# Mutating a nanobody against Pneumocystis acylphosphatase

The target was acylphosphatase from Pneumocystis.

Target sequence: MTKKRVYFEVFGKVQGVYFRNYIVEKAKSLSIVGWCRNTANGSVEIEAEGTEQDLDVFKKWLQYEGSPLSRVDNIIAKEISVINNEESMVRLKTLK

Starting nanobody, numbered sequentially along the chain: EVQLVESGGGLVQAGGSLRLSCVASGITFSLNKMAWYRQPPGNERDWVATIFDDDTFYADSVKGRFTVSRDNAKNTLYLQMNSLEPEDTATYYCWDHERDIWGQGTLVTVSS

Predicted complex (target, then binder):
């Protein structure tokens, strides 16, 4: 129903383990749009936009599942303003 | 040019407290997303705390003991560290997410 947008930052063993590929596929299954990228500091950032219910499922997946080789140690989640102009979850180039 | 300078480190007994400061120069008001990281001797740099706008976030290992805050009038980020443990021994760095710049670090040593 009502769309929300959430910023996530995920810490742990989350780079070099295909995590962003799994994020794209999980987001697709939940009709979540936005972007994800690796940071220079070893974390993964995500902006995810969808329904509150789907974002709750997505957050739990980030916390407790992730990719098979990943280990999530900590997660930030912060609601931010909806932008409503995206059609899919995409991987962005790593910030330098 | 933008620079971050940490201070306030030192030697402290377990159970004690320290307050770290990180002063930003060369920028006027861009402290919207800042973080503290720490590097224990011989180990990788670990995330400690983030301030993002008015919200604060903490690693599980420091939650309830550490508080991050900022004073925009002074362009300063703070880390209040209470109930310090020997495992908190590390060089502490502040980081500006937007500009991807680090300070030089300040050493905290917690003795048992």
């Amino acid at each position: 129903m009502t769309k929300k947008r959430v910023y996530f930052e995920v810490f742990g063993k989350v780079q070099g383990v295909y995590f962003r590929n799994y994020i794209v596929e999980k987001a697709k299954s939940l009709s979540i749009v936005g972007w994800c990228r690796n940071t220079a500091n070893g974390s993964v950032e995500i902006e995810a936009e969808g329904t509150e219910q789907d974002l709750d499922v997505f957050k739990k997946w980030l916390q407790y599942e992730g990719s098979p080789l990943s280990r999530v140690d900590n997660i930030i989640a912060k609601e931010i303003s909806v932008i409503n102009n995206e059609e899919s979850m995409v991987r962005l180039k790593t910030l330098k | 040019e933008v620079q971050l300078v940490e201070s306030g480190g030192g030697l402290v007994q377990a159970g004690g407290s320290l307050r770290l400061s990180c002063v930003a120069s060369g920028i006027t008001f861009s402290l919207n997303k800042m973080a503290w990281y720490r590097q224990p001797p011989g180990n990788e740099r670990d995330w400690v705390a983030t301030i993002f706008d008015d919200d604060t976030f903490y690693a599980d290992s420091v939650k309830g003991r550490f508080t991050v805050s900022r004073d925009n009038a002074k362009n300063t980020l703070y880390l209040q560290m209470n109930s310090l443990e020997p495992e908190d021994t590390a060089t502490y760095y502040c980081w500006d997410h937007e500009r991807d710049i680090w300070g030089q670090g300040t050493l905290v040593t917690v003795s048992s």

Every structure and binding outcome here was computed, and nothing was measured.

## Step 1: F52L

The F52L variant seemed, in the predictions, to bind far less strongly than the starting design, which served as the first baseline. In the binder's CDR2 loop, F52 had rested against target Y7 and K78. With leucine there, the nanobody could not be placed reliably. Leucine is hydrophobic too, so the loss of the broad aromatic face may have been the problem.

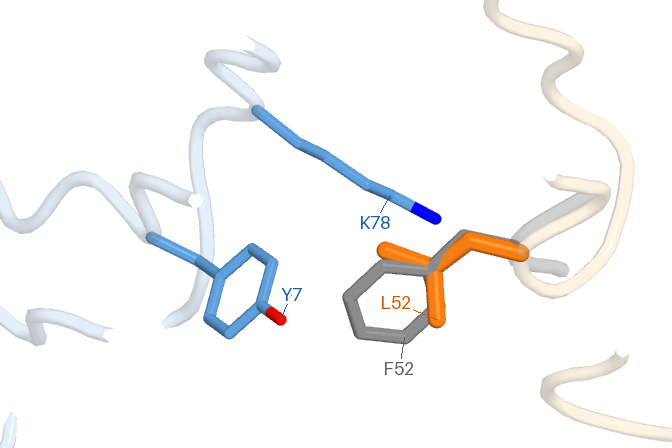
F52L beside target Y7 and K78, with the old side chain in gray, the new one in orange and target residues in blue. The close-ups each come from a single predicted structure, whose polar contacts are dashed; only those that persist from model to model count as bonds in the text.

## Step 2: H97I

The H97I variant was expected to show much weaker binding than the baseline. H97, in the binder's CDR3, had formed a hydrogen bond with target E45. An isoleucine side chain offers a carboxylate no such partner, which may explain why no convincing complex emerged.

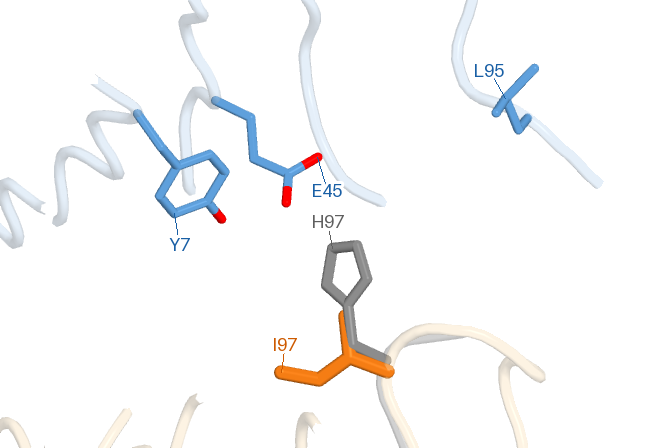
H97I with target Y7, E45 and L95.

## Step 3: K33Y

The binder bearing K33Y was predicted to stick to the target far worse than the baseline. From CDR1, K33 had made salt bridges to target E9 and E45 while lying against Y7 and hydrogen bonding to it. Tyrosine removed the positive charge facing that acidic patch and added bulk, and the binding geometry became uncertain.

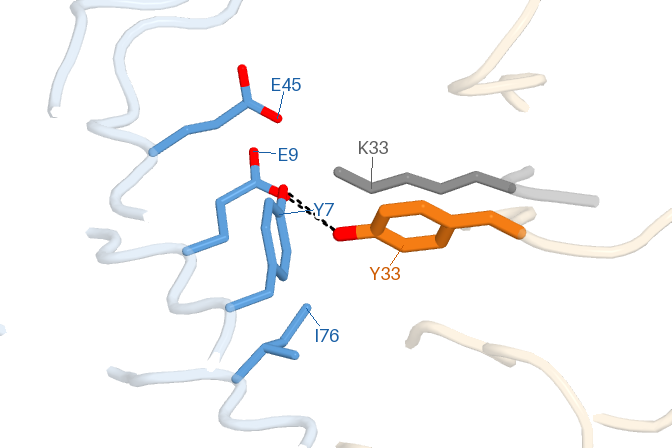
K33Y among target Y7, E9, E45 and I76.

## Step 4: K33L

As modelled, the K33L variant appeared to bind less strongly than the baseline. Leucine only grazed target Y7 and could not replace the lysine's polar bonds, and binder F57 also lost its contact with target K78. The cost of both tyrosine and leucine suggested that charge mattered here.

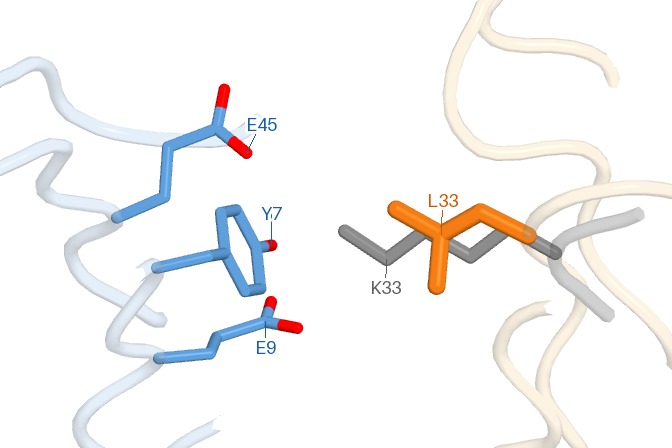
K33L with target Y7, E9 and E45.

## Step 5: W95R

Weaker binding than the baseline was predicted for the W95R variant. The binder's CDR3 tryptophan had leaned on target N41, and arginine did the same. The contacts therefore did not explain the decline.

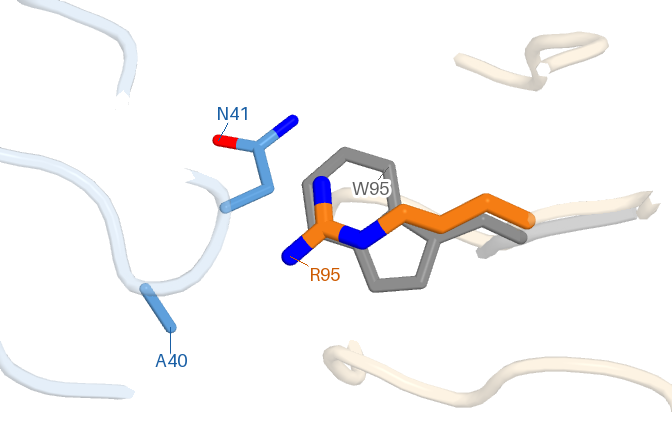
W95R near target A40 and N41.

## Step 6: Y58P

With Y58P, the binder was computed to stick better than the baseline, and this variant became the new baseline. Y58 in CDR2 had only brushed target N74, and proline made no lasting target contact, but binder D53 now settled against target K78. Proline restricts the backbone, so it may have helped indirectly by shaping the loop.

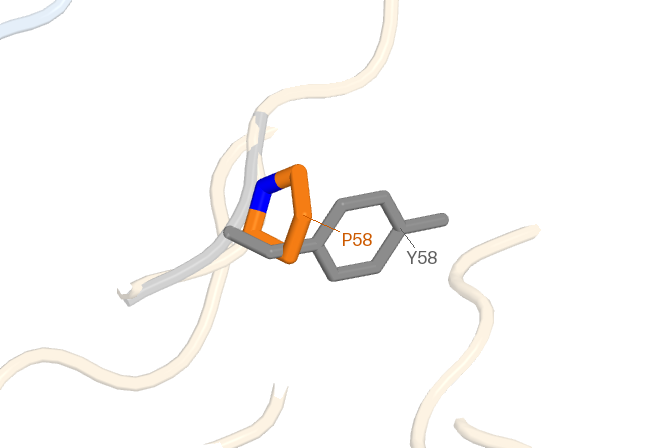
Y58P, with no target residue close enough to be drawn.

## Step 7: F57V

The predictions suggested that the F57V variant bound far less strongly than the baseline. The binder's F57 ring had covered target I76 and K78, whereas the valine variant had no dependable placement. A short, branched side chain probably could not span the same surface.

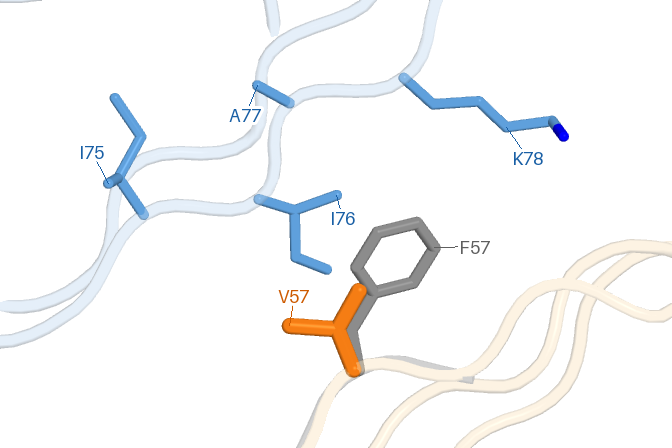
F57V laid onto the earlier design's pose, with target I75, I76, A77 and K78.

## Step 8: A59Y

The A59Y variant was expected to show weaker binding than the baseline. Alanine in CDR2 had scarcely reached target N74. Tyrosine pressed against it, but the backbone hydrogen bond between binder D60 and N74 disappeared. The added contact apparently did not make up for that bond.

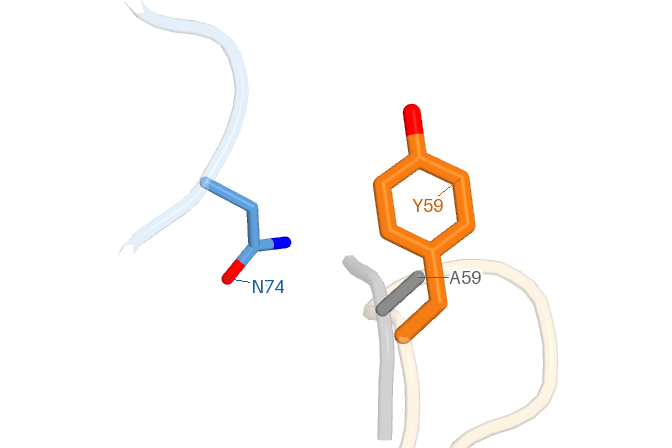
A59Y beside target N74.

## Step 9: F52L

The binder bearing F52L, this time alongside P58, was predicted to stick worse than the baseline. Leucine kept the phenylalanine's partners, target Y7 and K78. Touching the same residues need not mean fitting them equally well, and a flat ring plausibly suited them better.

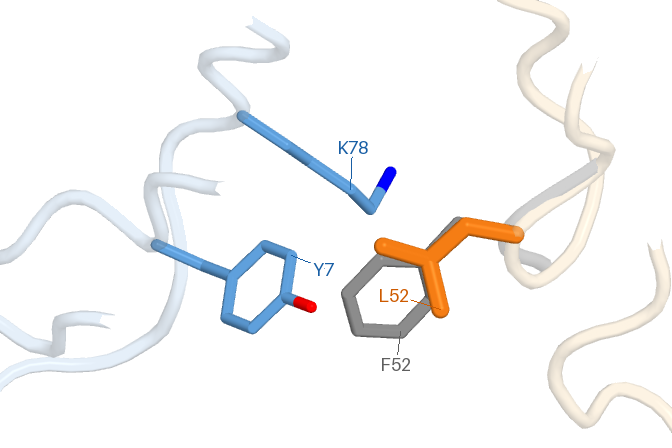
F52L with target Y7 and K78.

## Step 10: D53N

In the model, the D53N variant seemed to bind much less strongly than the baseline. Binder D53 had sat against target K78, and with asparagine no reliable complex was found. The two side chains are similar in shape, which pointed to the loss of negative charge near the lysine.

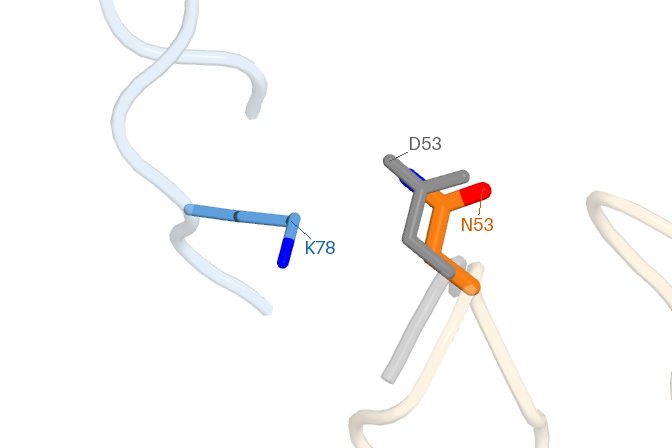
D53N near target K78.

## Step 11: F52W

The F52W variant was predicted to show stronger binding than the baseline, so W52 was carried forward with P58. Like phenylalanine, tryptophan lay against target Y7 and K78. Elsewhere, binder D53 eased away from K78, and binder W95 from target N41. The larger ring may have outweighed those losses, consistent with leucine faring worse than either aromatic residue.

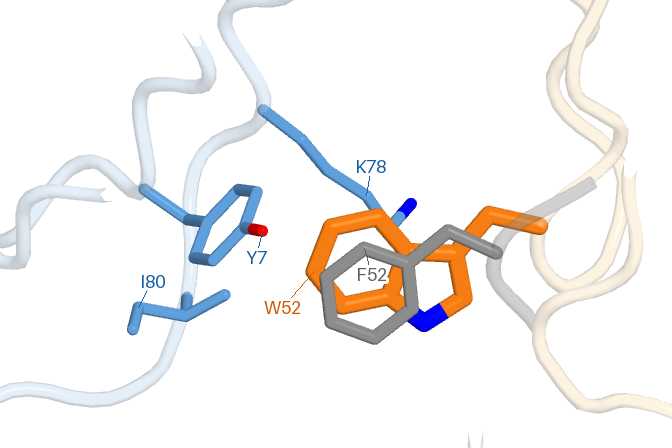
F52W with target Y7, K78 and I80.

## Step 12: K33Q

The binder carrying K33Q was computed to hold the target less well than the baseline. At this stage, binder K33 had a hydrogen bond to target Y7 and a salt bridge to E9, and glutamine made only glancing contact with either. Polarity without a positive charge was apparently not enough.

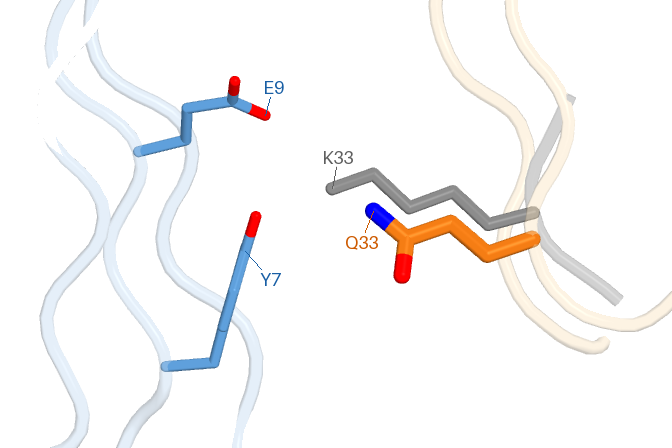
K33Q beside target Y7 and E9.

## Step 13: D55T

The D55T variant appeared from the predictions to bind less strongly than the baseline. D55 in the binder's CDR2 had formed a salt bridge with target K78, which neutral threonine hardly touched. Losing that charge pair was the likely cost.

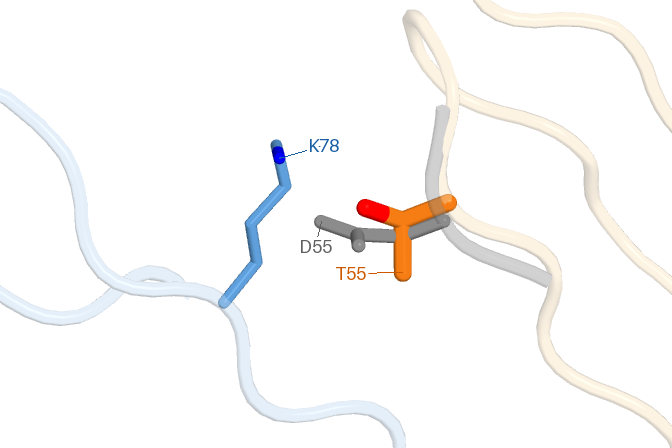
D55T with target K78.

## Step 14: D53W

Far weaker binding than the baseline was expected of the D53W variant. Binder D53 had been in faint contact with target K78, and tryptophan found no stable partner on the target, although binder W95 regained its contact with target N41. Charges attract even without close contact, so removing the acid may have mattered, as may the added bulk.

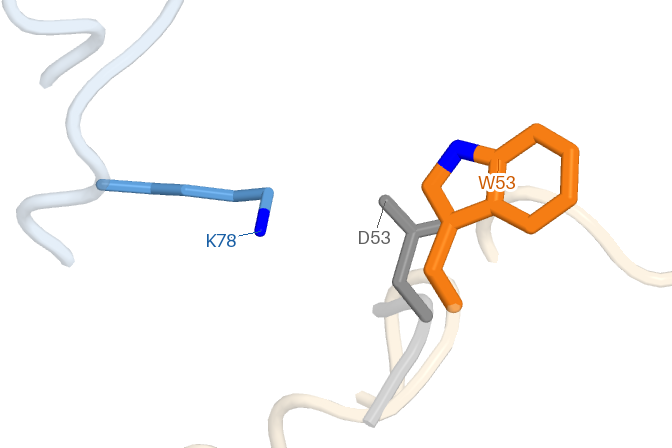
D53W shown with target K78.

## Step 15: D53E

The binder bearing D53E was predicted to stick about as well as the baseline, which stayed unchanged. The longer glutamate formed a salt bridge with target K78, where aspartate had only skimmed it. Keeping the negative charge seemed sufficient, and the closer pairing brought no evident gain.

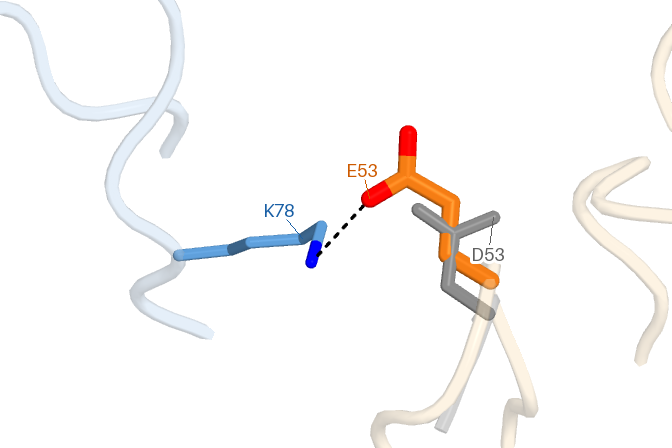
D53E beside target K78.

## Step 16: D100Q

As modelled, the D100Q variant seemed to bind more strongly than the baseline, and Q100 joined W52 and P58. D100 in CDR3 had made no consistent contact with the target. Glutamine nestled against target L95 and K96, at the end of the chain, with a backbone hydrogen bond to K96. Binder K33 also regained packing against target Y7, as did binder W95 against target N41. A longer, neutral side chain may have been easier to seat beside the hydrophobic L95.

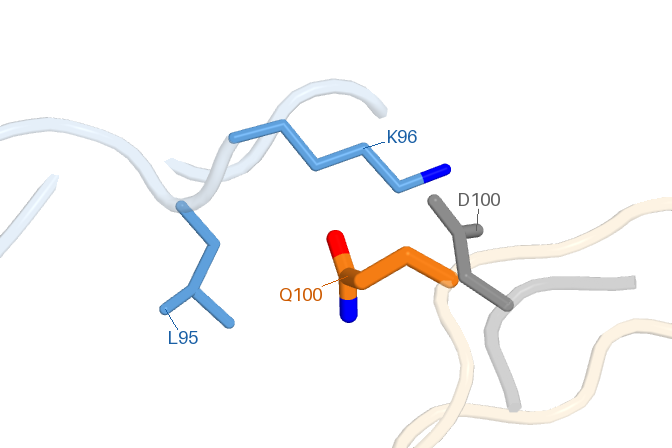
D100Q with target L95 and K96.

## Step 17: D53N

The D53N variant, now also carrying W52 and Q100, was expected to show weaker binding than the baseline. The binder's light touch on target K78 vanished with asparagine. The penalty was milder than in step 10, but it again suggested a role for the negative charge.

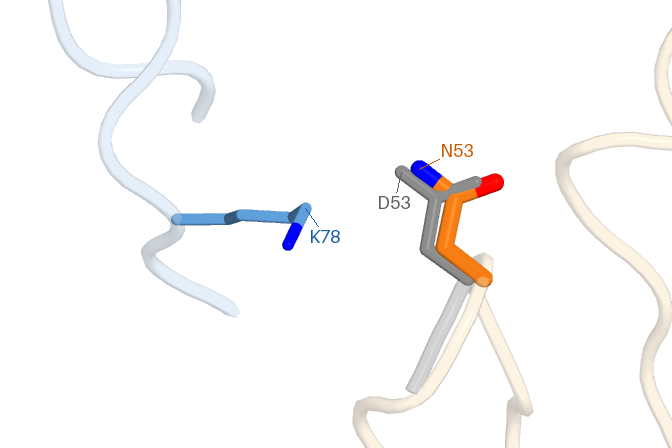
D53N shown with target K78.

## Step 18: A59L

The binder bearing A59L was predicted to stick far worse than the baseline. Leucine, like alanine, made only marginal contact with target N74, and binder D60 lost its backbone hydrogen bond to that residue. Tyrosine had cost the same bond, so bulk at position 59 probably disturbed the neighbouring backbone's approach to the target.

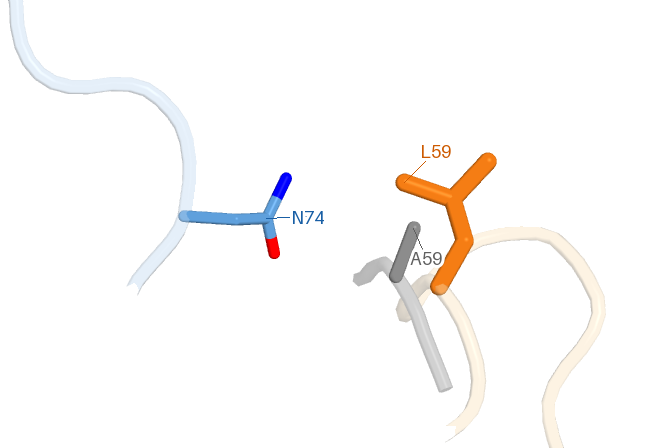
A59L near target N74.

## The final design

The best design came from step 16 and combined F52W, Y58P and D100Q. It was predicted to bind far better than the starting nanobody, and its interface was modelled with confidence.

Final sequence: EVQLVESGGGLVQAGGSLRLSCVASGITFSLNKMAWYRQPPGNERDWVATIWDDDTFPADSVKGRFTVSRDNAKNTLYLQMNSLEPEDTATYYCWDHERQIWGQGTLVTVSS

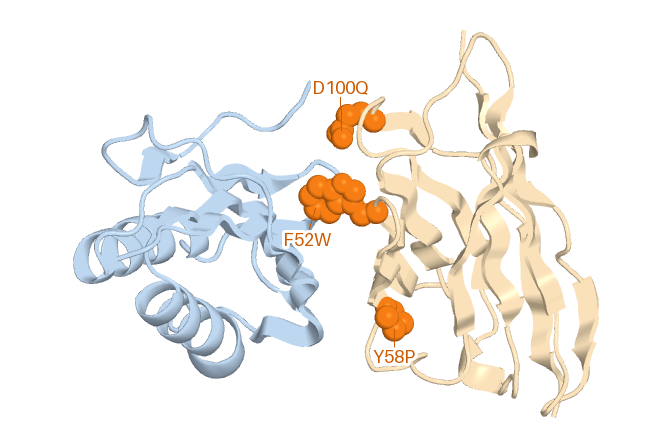
The whole final complex, with the target in pale blue, the binder in pale orange and the side chains changed by F52W, Y58P and D100Q as orange spheres.

## What this target wants from a binder

The predictions favored aromatic side chains against the target's strands. Binder position 52 did best with tryptophan, covering target Y7, K78 and I80, while position 57 preferred phenylalanine to valine against I76 and K78. Binder W47 and T50 also met these strands but were never varied.

They also favored complementary charges: lysine at binder position 33, facing target E9 and Y7, and acidic residues at 53 and 55, near target K78. Either aspartate or glutamate served at 53.

In CDR3, the preferred residues were histidine at 97 for its hydrogen bond to target E45, tryptophan at 95 against target N41, and glutamine at 100 to reach target L95 and K96. The binder's framework residues Y37 and W102, both untested, also contacted N41. Back in CDR2, proline at 58 was favored despite having no steady contact of its own.

The changes to avoid, according to the predictions, were swapping the interface rings for non-aromatic side chains, neutralizing binder positions 33, 53 or 55, and putting a bulky residue in place of A59, where alanine preserved the backbone hydrogen bond between binder D60 and target N74.